Biochemist: What are the two sequences?

Structural biologist: The target is a PspA-associated domain-containing protein from Actinomycetota, possibly just one domain of it: MIVRISGEGQYRLADDVIDQVNQLDAALEGALGGTEQEFRTALSALLSRVRADGQLLDDEELLESDVILPGEDASADDVRGMLTDEGLLPG

The starting design is a 90-residue minibinder: SRRKILEALIDLMFKLAEKMKKGEEPTEEEKKEAVELIRELLREGVSEEFLEKLRDFLKREVTNHIKGKEGFDIEKYLALYDEAVAKALQ

Backbone model:
């Protein structure tokens, strides 16, 4: 799976990481109804997990992204605008 | 760094695609920003061939991820990129 973090780059995630990332994506969606701190914590947790478990691709690779995630400085309104019925991740 | 410049350009081009989907035009400041980011990439040693690869990448990413089927003029969007590249090469 190829995941782009807006303003940062593309990461390759192995199949065994995807379930954990999906759980953090669901937590971020749930945090949109909470406080600003809850939102910030959930967004940071999602992005930190992608960074920790993903392999950052060389900037020359420019692969097709399966998913585009908001950057660290995204607002709750920005994230709401990106959501689909399936959250941020397809599936 | 080269990566930061590239990612700033990609982020700007996605923001412009979202604006154009809403029927808004890029500002002159946004156009100048795109030109400057491309100039910085060229100073970092990025080739014109890579700028063509980046064009193809933007076309695919925007087509796949900018939702809304009618009214989005992908050719007008890519013409913005092409104009910025042409100005950066002057």
């Amino acid at each position: 799976m190829i995941v782009r973090i807006s303003g940062e780059g593309q990461y390759r995630l192995a199949d065994d990481v995807i379930d954990q990332v999906n759980q953090l994506d669901a937590a971020l969606e749930g945090a949109l109804g909470g406080t600003e701190q809850e939102f910030r914590t959930a967004l940071s947790a999602l992005l930190s997990r992608v960074r920790a478990d993903g392999q950052l691709l060389d900037d020359e690779e420019l692969l097709e992204s399966d998913v585009i995630l908001p950057g660290e400085d995204a607002s709750a309104d920005d994230v709401r605008g990106m959501l689909t019925d399936e959250g941020l991740l397809p599936g | 760094s080269r990566r930061k410049i590239l990612e700033a350009l990609i982020d700007l081009m996605f923001k412009l695609a979202e604006k154009m989907k809403k029927g808004e035009e890029p500002t002159e400041e946004e156009k100048k920003e795109a030109v400057e980011l491309i100039r910085e990439l060229l100073r970092e040693g990025v080739s014109e061939e890579f700028l063509e690869k980046l064009r193809d990448f933007l076309k695919r990413e925007v087509t796949n991820h900018i939702k809304g089927k009618e009214g989005f003029d992908i050719e007008k969007y890519l013409a913005l990129y092409d104009e910025a590249v042409a100005k950066a090469l002057q």

Biochemist: Where does it sit?

Structural biologist: Its first and third helices cover the target's strand residues Arg4, Gln10 and Ile68 and an acidic loop running from Leu56 to Asp66. All structures here, and all verdicts on binding, are computed rather than measured.

Biochemist: Take the binder's glutamate 61 to serine, in the third helix.

Structural biologist: Glu61 hydrogen-bonds to the backbone and side chain of the target's Ser65. With serine, predicted binding is much weaker, and no reliable placement emerges. Serine is probably too short to make those bonds.

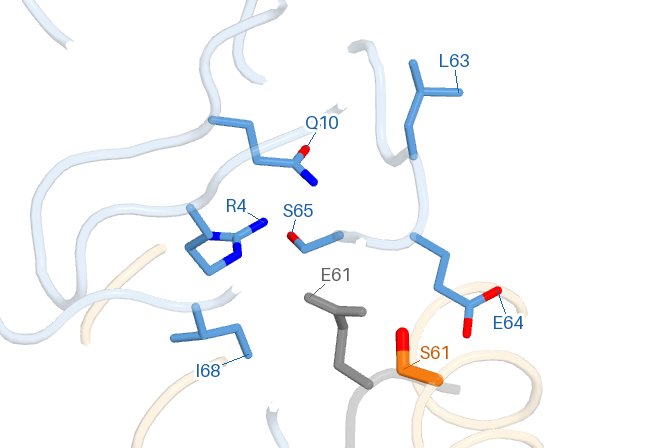
Glutamate 61 to serine near the target's Arg4 and Ser65, with the old side chain gray, the new one orange and target residues blue. The close-ups each come from a single predicted structure, whose polar contacts are dashed; the text counts only contacts that most of the models share.

Biochemist: What about glutamate 7 to arginine, in the first helix?

Structural biologist: Glu7 forms a salt bridge with the target's Arg4 and lies along its Gly7, Glu8 and Gly9. The edit is predicted to destabilize the complex greatly. Arginine pairs with the target's Asp59 instead, which loses its bridge to the binder's Arg2. A positive charge seems ill suited beside Arg4.

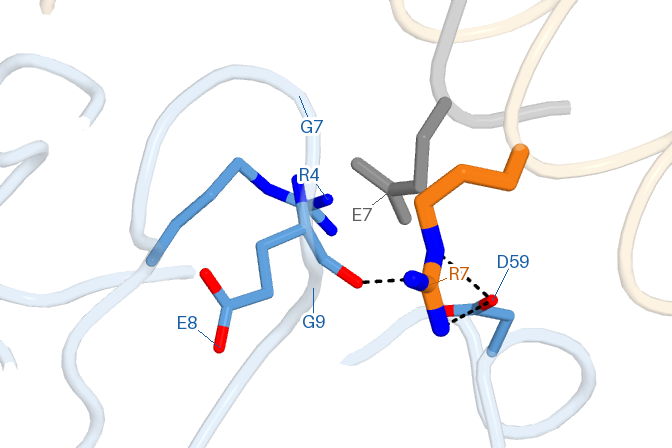
Glutamate 7 to arginine, with the target's Arg4, Glu8 and Asp59.

Biochemist: And phenylalanine 57 to threonine?

Structural biologist: This third-helix ring rests against the target's Gln10, Leu62 and Leu63. The variant underperforms in silico. Threonine hydrogen-bonds to the Leu62 backbone but reaches neither of the others, so it likely fills the space too poorly.

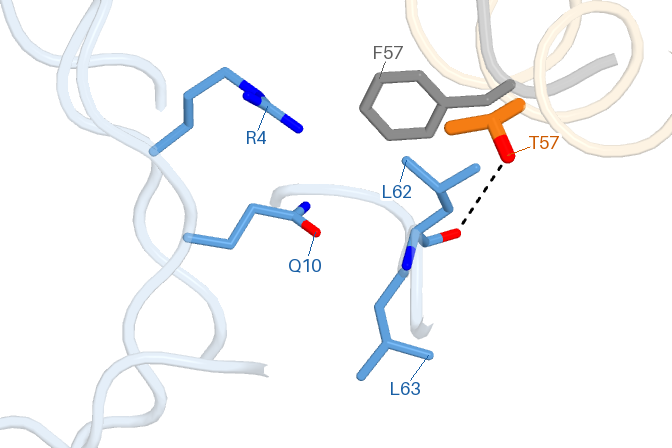
Phenylalanine 57 to threonine, with the target's Gln10, Leu62 and Leu63.

Biochemist: What does asparagine 64 to arginine do?

Structural biologist: Asn64, further along that helix, only grazes the target's Glu64. The edit is predicted to boost binding, and this variant becomes the working design. Arginine forms salt bridges with the target's Glu64 and Asp66, while the binder's Arg60 lets go of Glu64. A long, positive side chain plausibly suits this acidic stretch. The binder's Asp11 also gains a bridge to the target's Arg4.

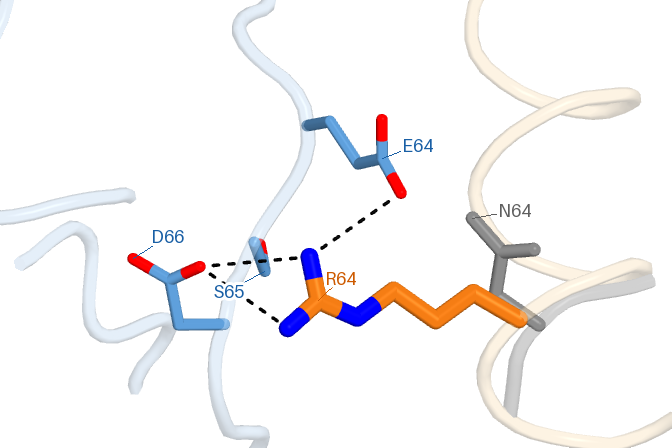
Asparagine 64 to arginine, with the target's Glu64 and Asp66.

Biochemist: Then arginine 60 to tyrosine?

Structural biologist: Arg60 now hydrogen-bonds to the backbone of the target's Leu62. Predicted binding is weaker than for the working design. Tyrosine bonds to the target's Glu64 instead, and the binder's Asp11 loses its bridge. Removing a positive charge beside an acidic loop may be the cost.

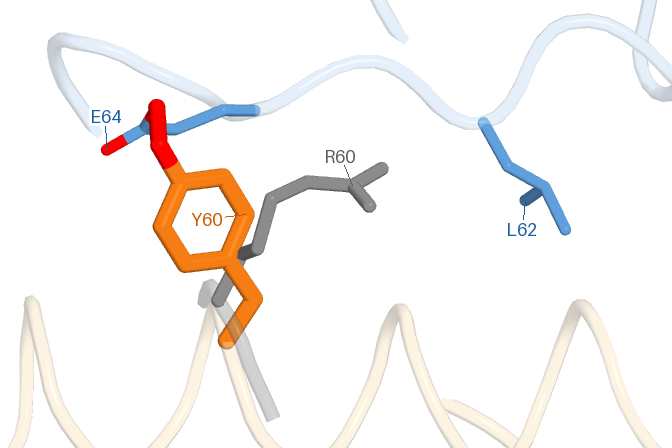
Arginine 60 to tyrosine, with the target's Leu62 and Glu64.

Biochemist: How about lysine 22 to arginine?

Structural biologist: Lys22, in the first helix, has no lasting contact with the target. Predicted binding is essentially unchanged. Arginine also stays clear and keeps the charge, which probably explains it. The working design retains lysine.

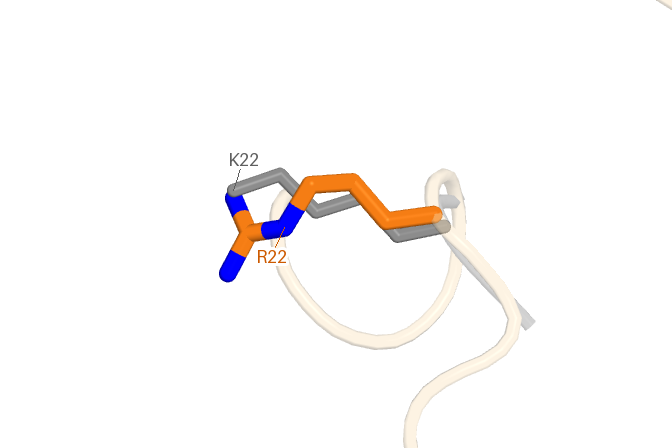
Lysine 22 to arginine, with no target residue near enough to draw.

Biochemist: Glutamate 61 to valine?

Structural biologist: Glu61 still holds the target's Ser65. Valine is predicted to diminish binding sharply, leaving the binder without a dependable position. Its short, nonpolar side chain cannot hydrogen-bond, a likely cause.

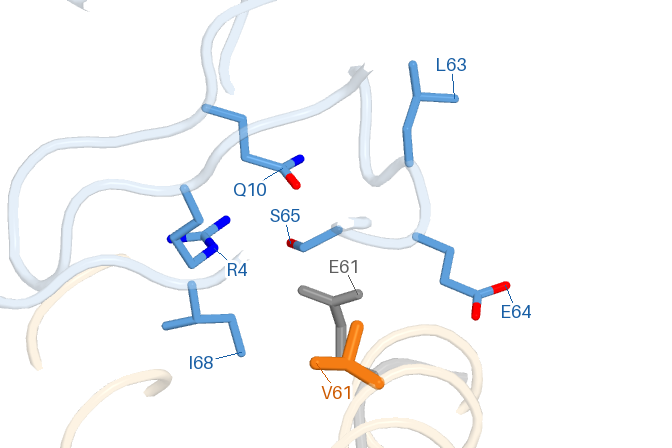
Glutamate 61 to valine, with the target's Arg4 and Ser65.

Biochemist: What happens with glutamate 7 to aspartate?

Structural biologist: Here Glu7 pairs with the target's Arg4 and touches its Gly7 and Glu8. The variant underperforms in silico. Aspartate keeps those contacts, so they don't explain the drop, though the binder's Phe57 slips off the target's Gln10.

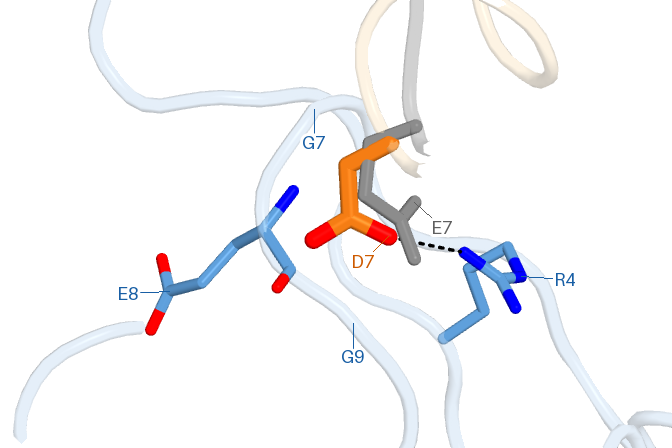
Glutamate 7 to aspartate, with the target's Arg4, Gly7 and Glu8.

Biochemist: And phenylalanine 57 to alanine?

Structural biologist: The ring covers the target's Gln10, Leu62 and Leu63. Predicted binding is far weaker without it. Alanine makes no consistent contact and the binder shifts, suggesting that this side chain helps seat the helix.

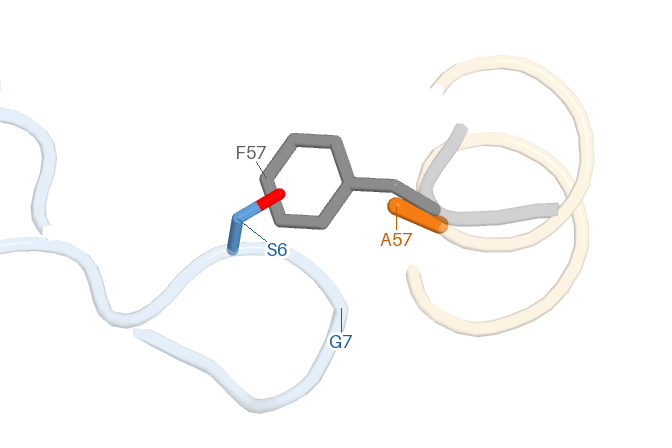
Phenylalanine 57 to alanine, with the old binder overlaid on the new pose, near the target's Ser6 and Gly7.

Biochemist: What of glutamate 61 to glutamine?

Structural biologist: Glu61 bonds to both the backbone and the hydroxyl of the target's Ser65. The edit is predicted to destabilize the complex. Glutamine keeps the backbone bond but not the hydroxyl one, and the binder's Lys53 leaves the target loop. Length apparently preserves part of the fit, but an amide does not fully replace the carboxylate.

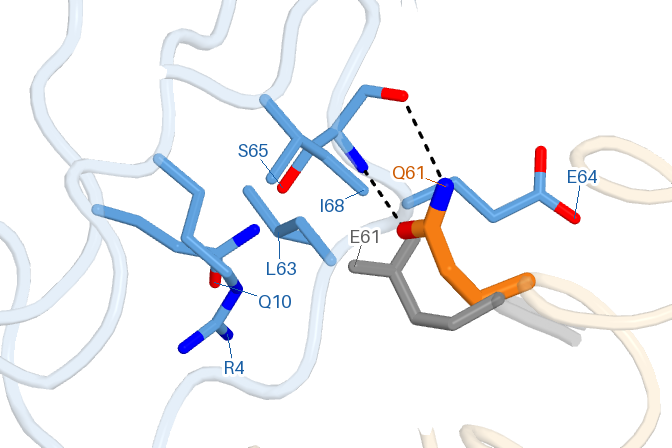
Glutamate 61 to glutamine, with the target's Glu64 and Ser65.

Biochemist: Isoleucine 10 to asparagine, in the first helix?

Structural biologist: Ile10 leans against the target's Arg4. This variant falls far behind in silico. Asparagine hardly reaches Arg4, and the binder's Lys53 loses touch with the target's Leu62. Nonpolar bulk probably supports the arginine better than a small amide can.

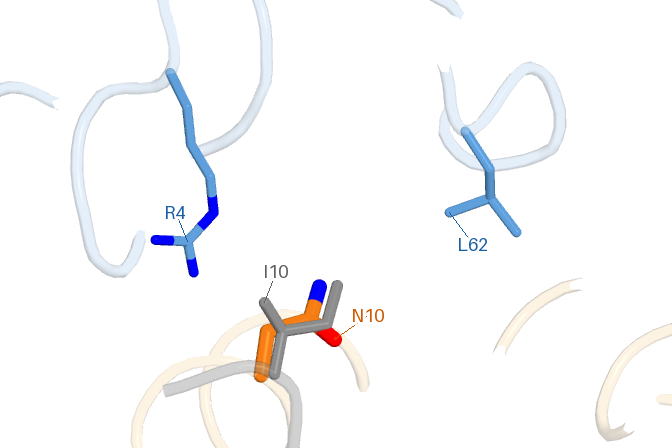
Isoleucine 10 to asparagine, with the target's Arg4 and Leu62.

Biochemist: And histidine 65 to asparagine?

Structural biologist: His65, in the third helix, bonds to the backbone of the target's Ser65 and lies against its Val67 and Ile68. Predicted binding is much weaker. Asparagine merely brushes Ile68, so the ring seems to supply both reach and contact surface.

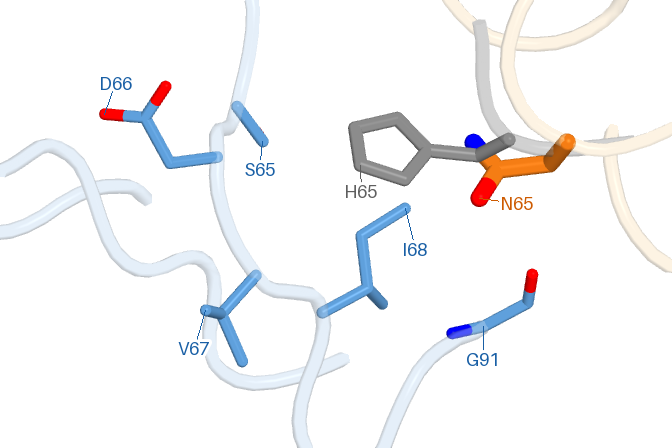
Histidine 65 to asparagine, with the target's Ser65, Val67 and Ile68.

Biochemist: What about phenylalanine 57 to histidine?

Structural biologist: Phe57 makes only packing contacts, with the target's Gln10, Leu62 and Leu63. The variant outperforms in silico and becomes the working design, carrying Arg64 along. Histidine stays against Leu62 and hydrogen-bonds to its backbone and to the target's Arg4, which now pairs with the binder's Glu61 instead of Asp11. Threonine also made the backbone bond, so the advantage likely comes from a polar ring that fills the space and reaches Arg4.

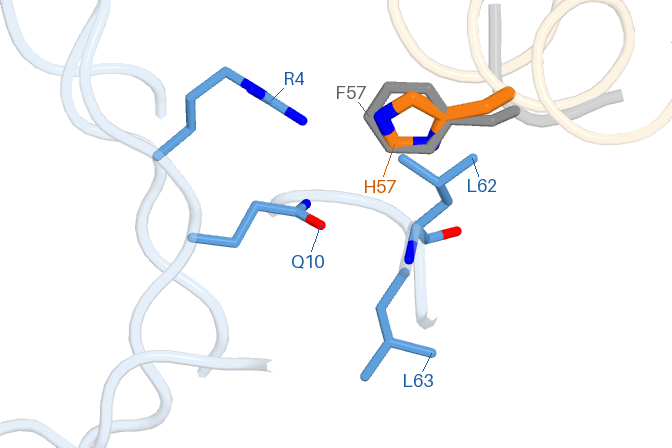
Phenylalanine 57 to histidine, with the target's Arg4 and Leu62.

Biochemist: How does histidine 65 to asparagine fare in this background?

Structural biologist: His65 bonds to the target's Ser65 backbone and now spans its Asp66, Val67 and Ile68. The edit is predicted to diminish binding, though less severely than before. Asparagine retains only Ile68, again suggesting insufficient reach.

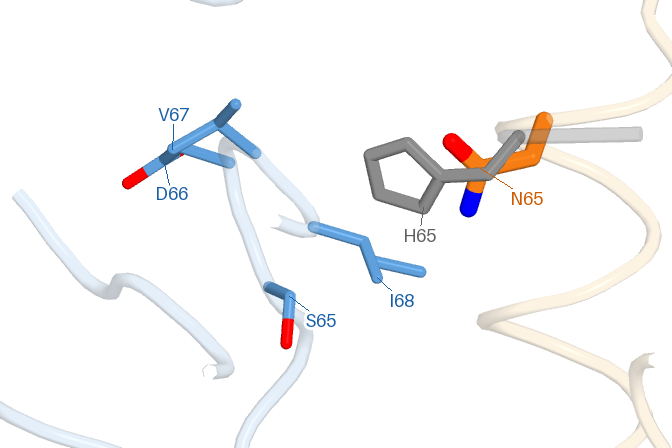
Histidine 65 to asparagine, with the target's Ser65 through Ile68.

Biochemist: Lysine 53 to glutamate, in the third helix?

Structural biologist: Lys53 bonds to the backbone of the target's Glu60 and rests on its Leu62. The reversal is predicted to destabilize the complex severely, and no trustworthy arrangement appears. Glutamate cannot donate that bond and is probably repelled by the acidic loop.

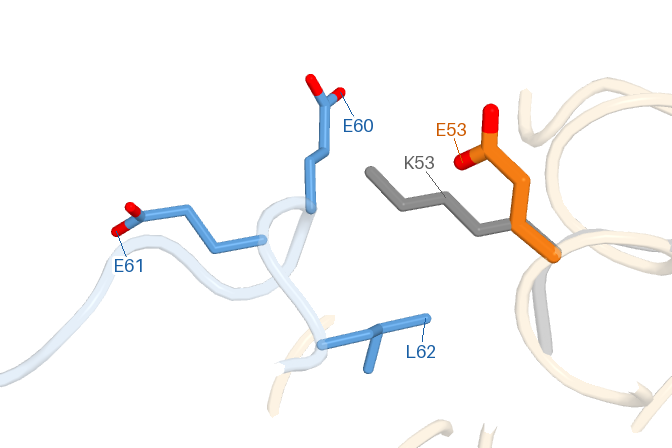
Lysine 53 to glutamate, overlaid on the earlier design's pose, with the target's Glu60, Glu61 and Leu62.

Biochemist: And glutamate 61 to lysine?

Structural biologist: Glu61 now links the target's Arg4 and Ser65. With lysine, predicted binding is far weaker and the docking becomes uncertain. Lysine cannot accept hydrogen bonds at its tip and likely repels Arg4.

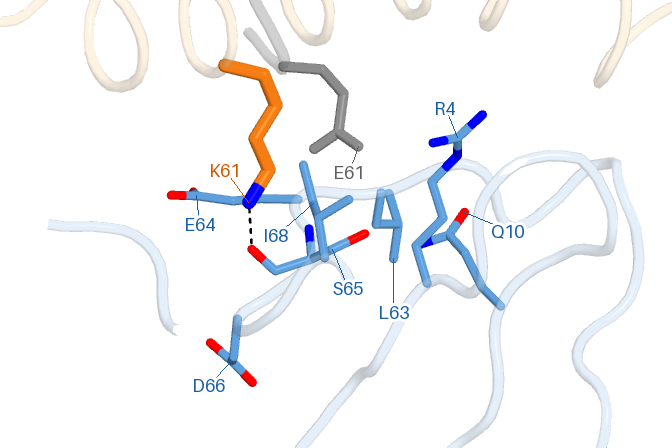
Glutamate 61 to lysine, with the target's Arg4 and Ser65.

Biochemist: What does glutamate 7 to aspartate do with His57 present?

Structural biologist: Glu7 bridges to the target's Arg4 and runs along its Gly7, Glu8 and Gly9. The variant underperforms in silico. Aspartate loses both the bridge and Gly9. It also did worse earlier with the bridge intact, so glutamate's length may matter beyond that pairing.

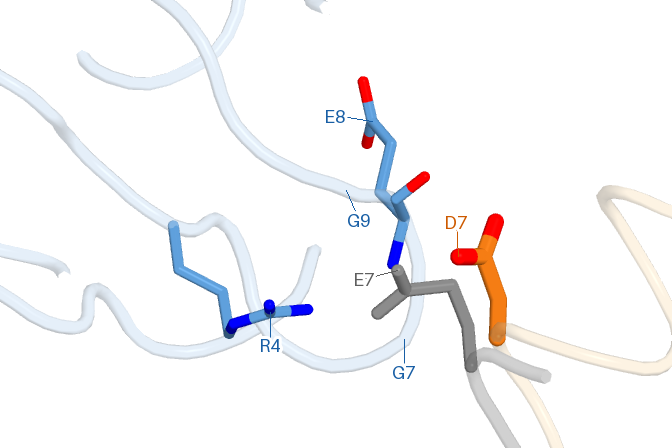
Glutamate 7 to aspartate, with the target's Arg4 and Gly7 through Gly9.

Biochemist: Which design comes out best overall?

Structural biologist: The one combining asparagine 64 to arginine with phenylalanine 57 to histidine. Its predicted binding is stronger than the starting design's, and its interface is modelled with confidence: SRRKILEALIDLMFKLAEKMKKGEEPTEEEKKEAVELIRELLREGVSEEFLEKLRDHLKREVTRHIKGKEGFDIEKYLALYDEAVAKALQ

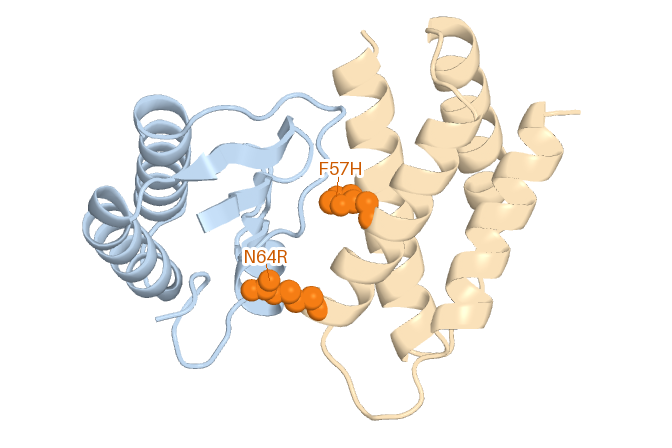
The final complex, with the target pale blue, the binder pale orange and the changed side chains, His57 and Arg64, as orange spheres.

Biochemist: So what does this target want from a binder?

Structural biologist: Around the target's Arg4, the predictions favor full-length glutamates at binder positions 7 and 61, nonpolar bulk at 10 and a hydrogen-bonding ring at 57. Glu61 also holds the target's Ser65, as does His65, whose ring extends to the target's Ile68. Along the acidic loop they favor long, positive side chains: Lys53, Arg60 and Arg64. The binder's Arg2, Arg3, Leu6, Phe14, Phe50 and Leu54 also make contact, but no variant tests them. The predictions argue against reversing the charge at 7, 53 or 61, and against shorter side chains at 7, 10, 57, 61 or 65.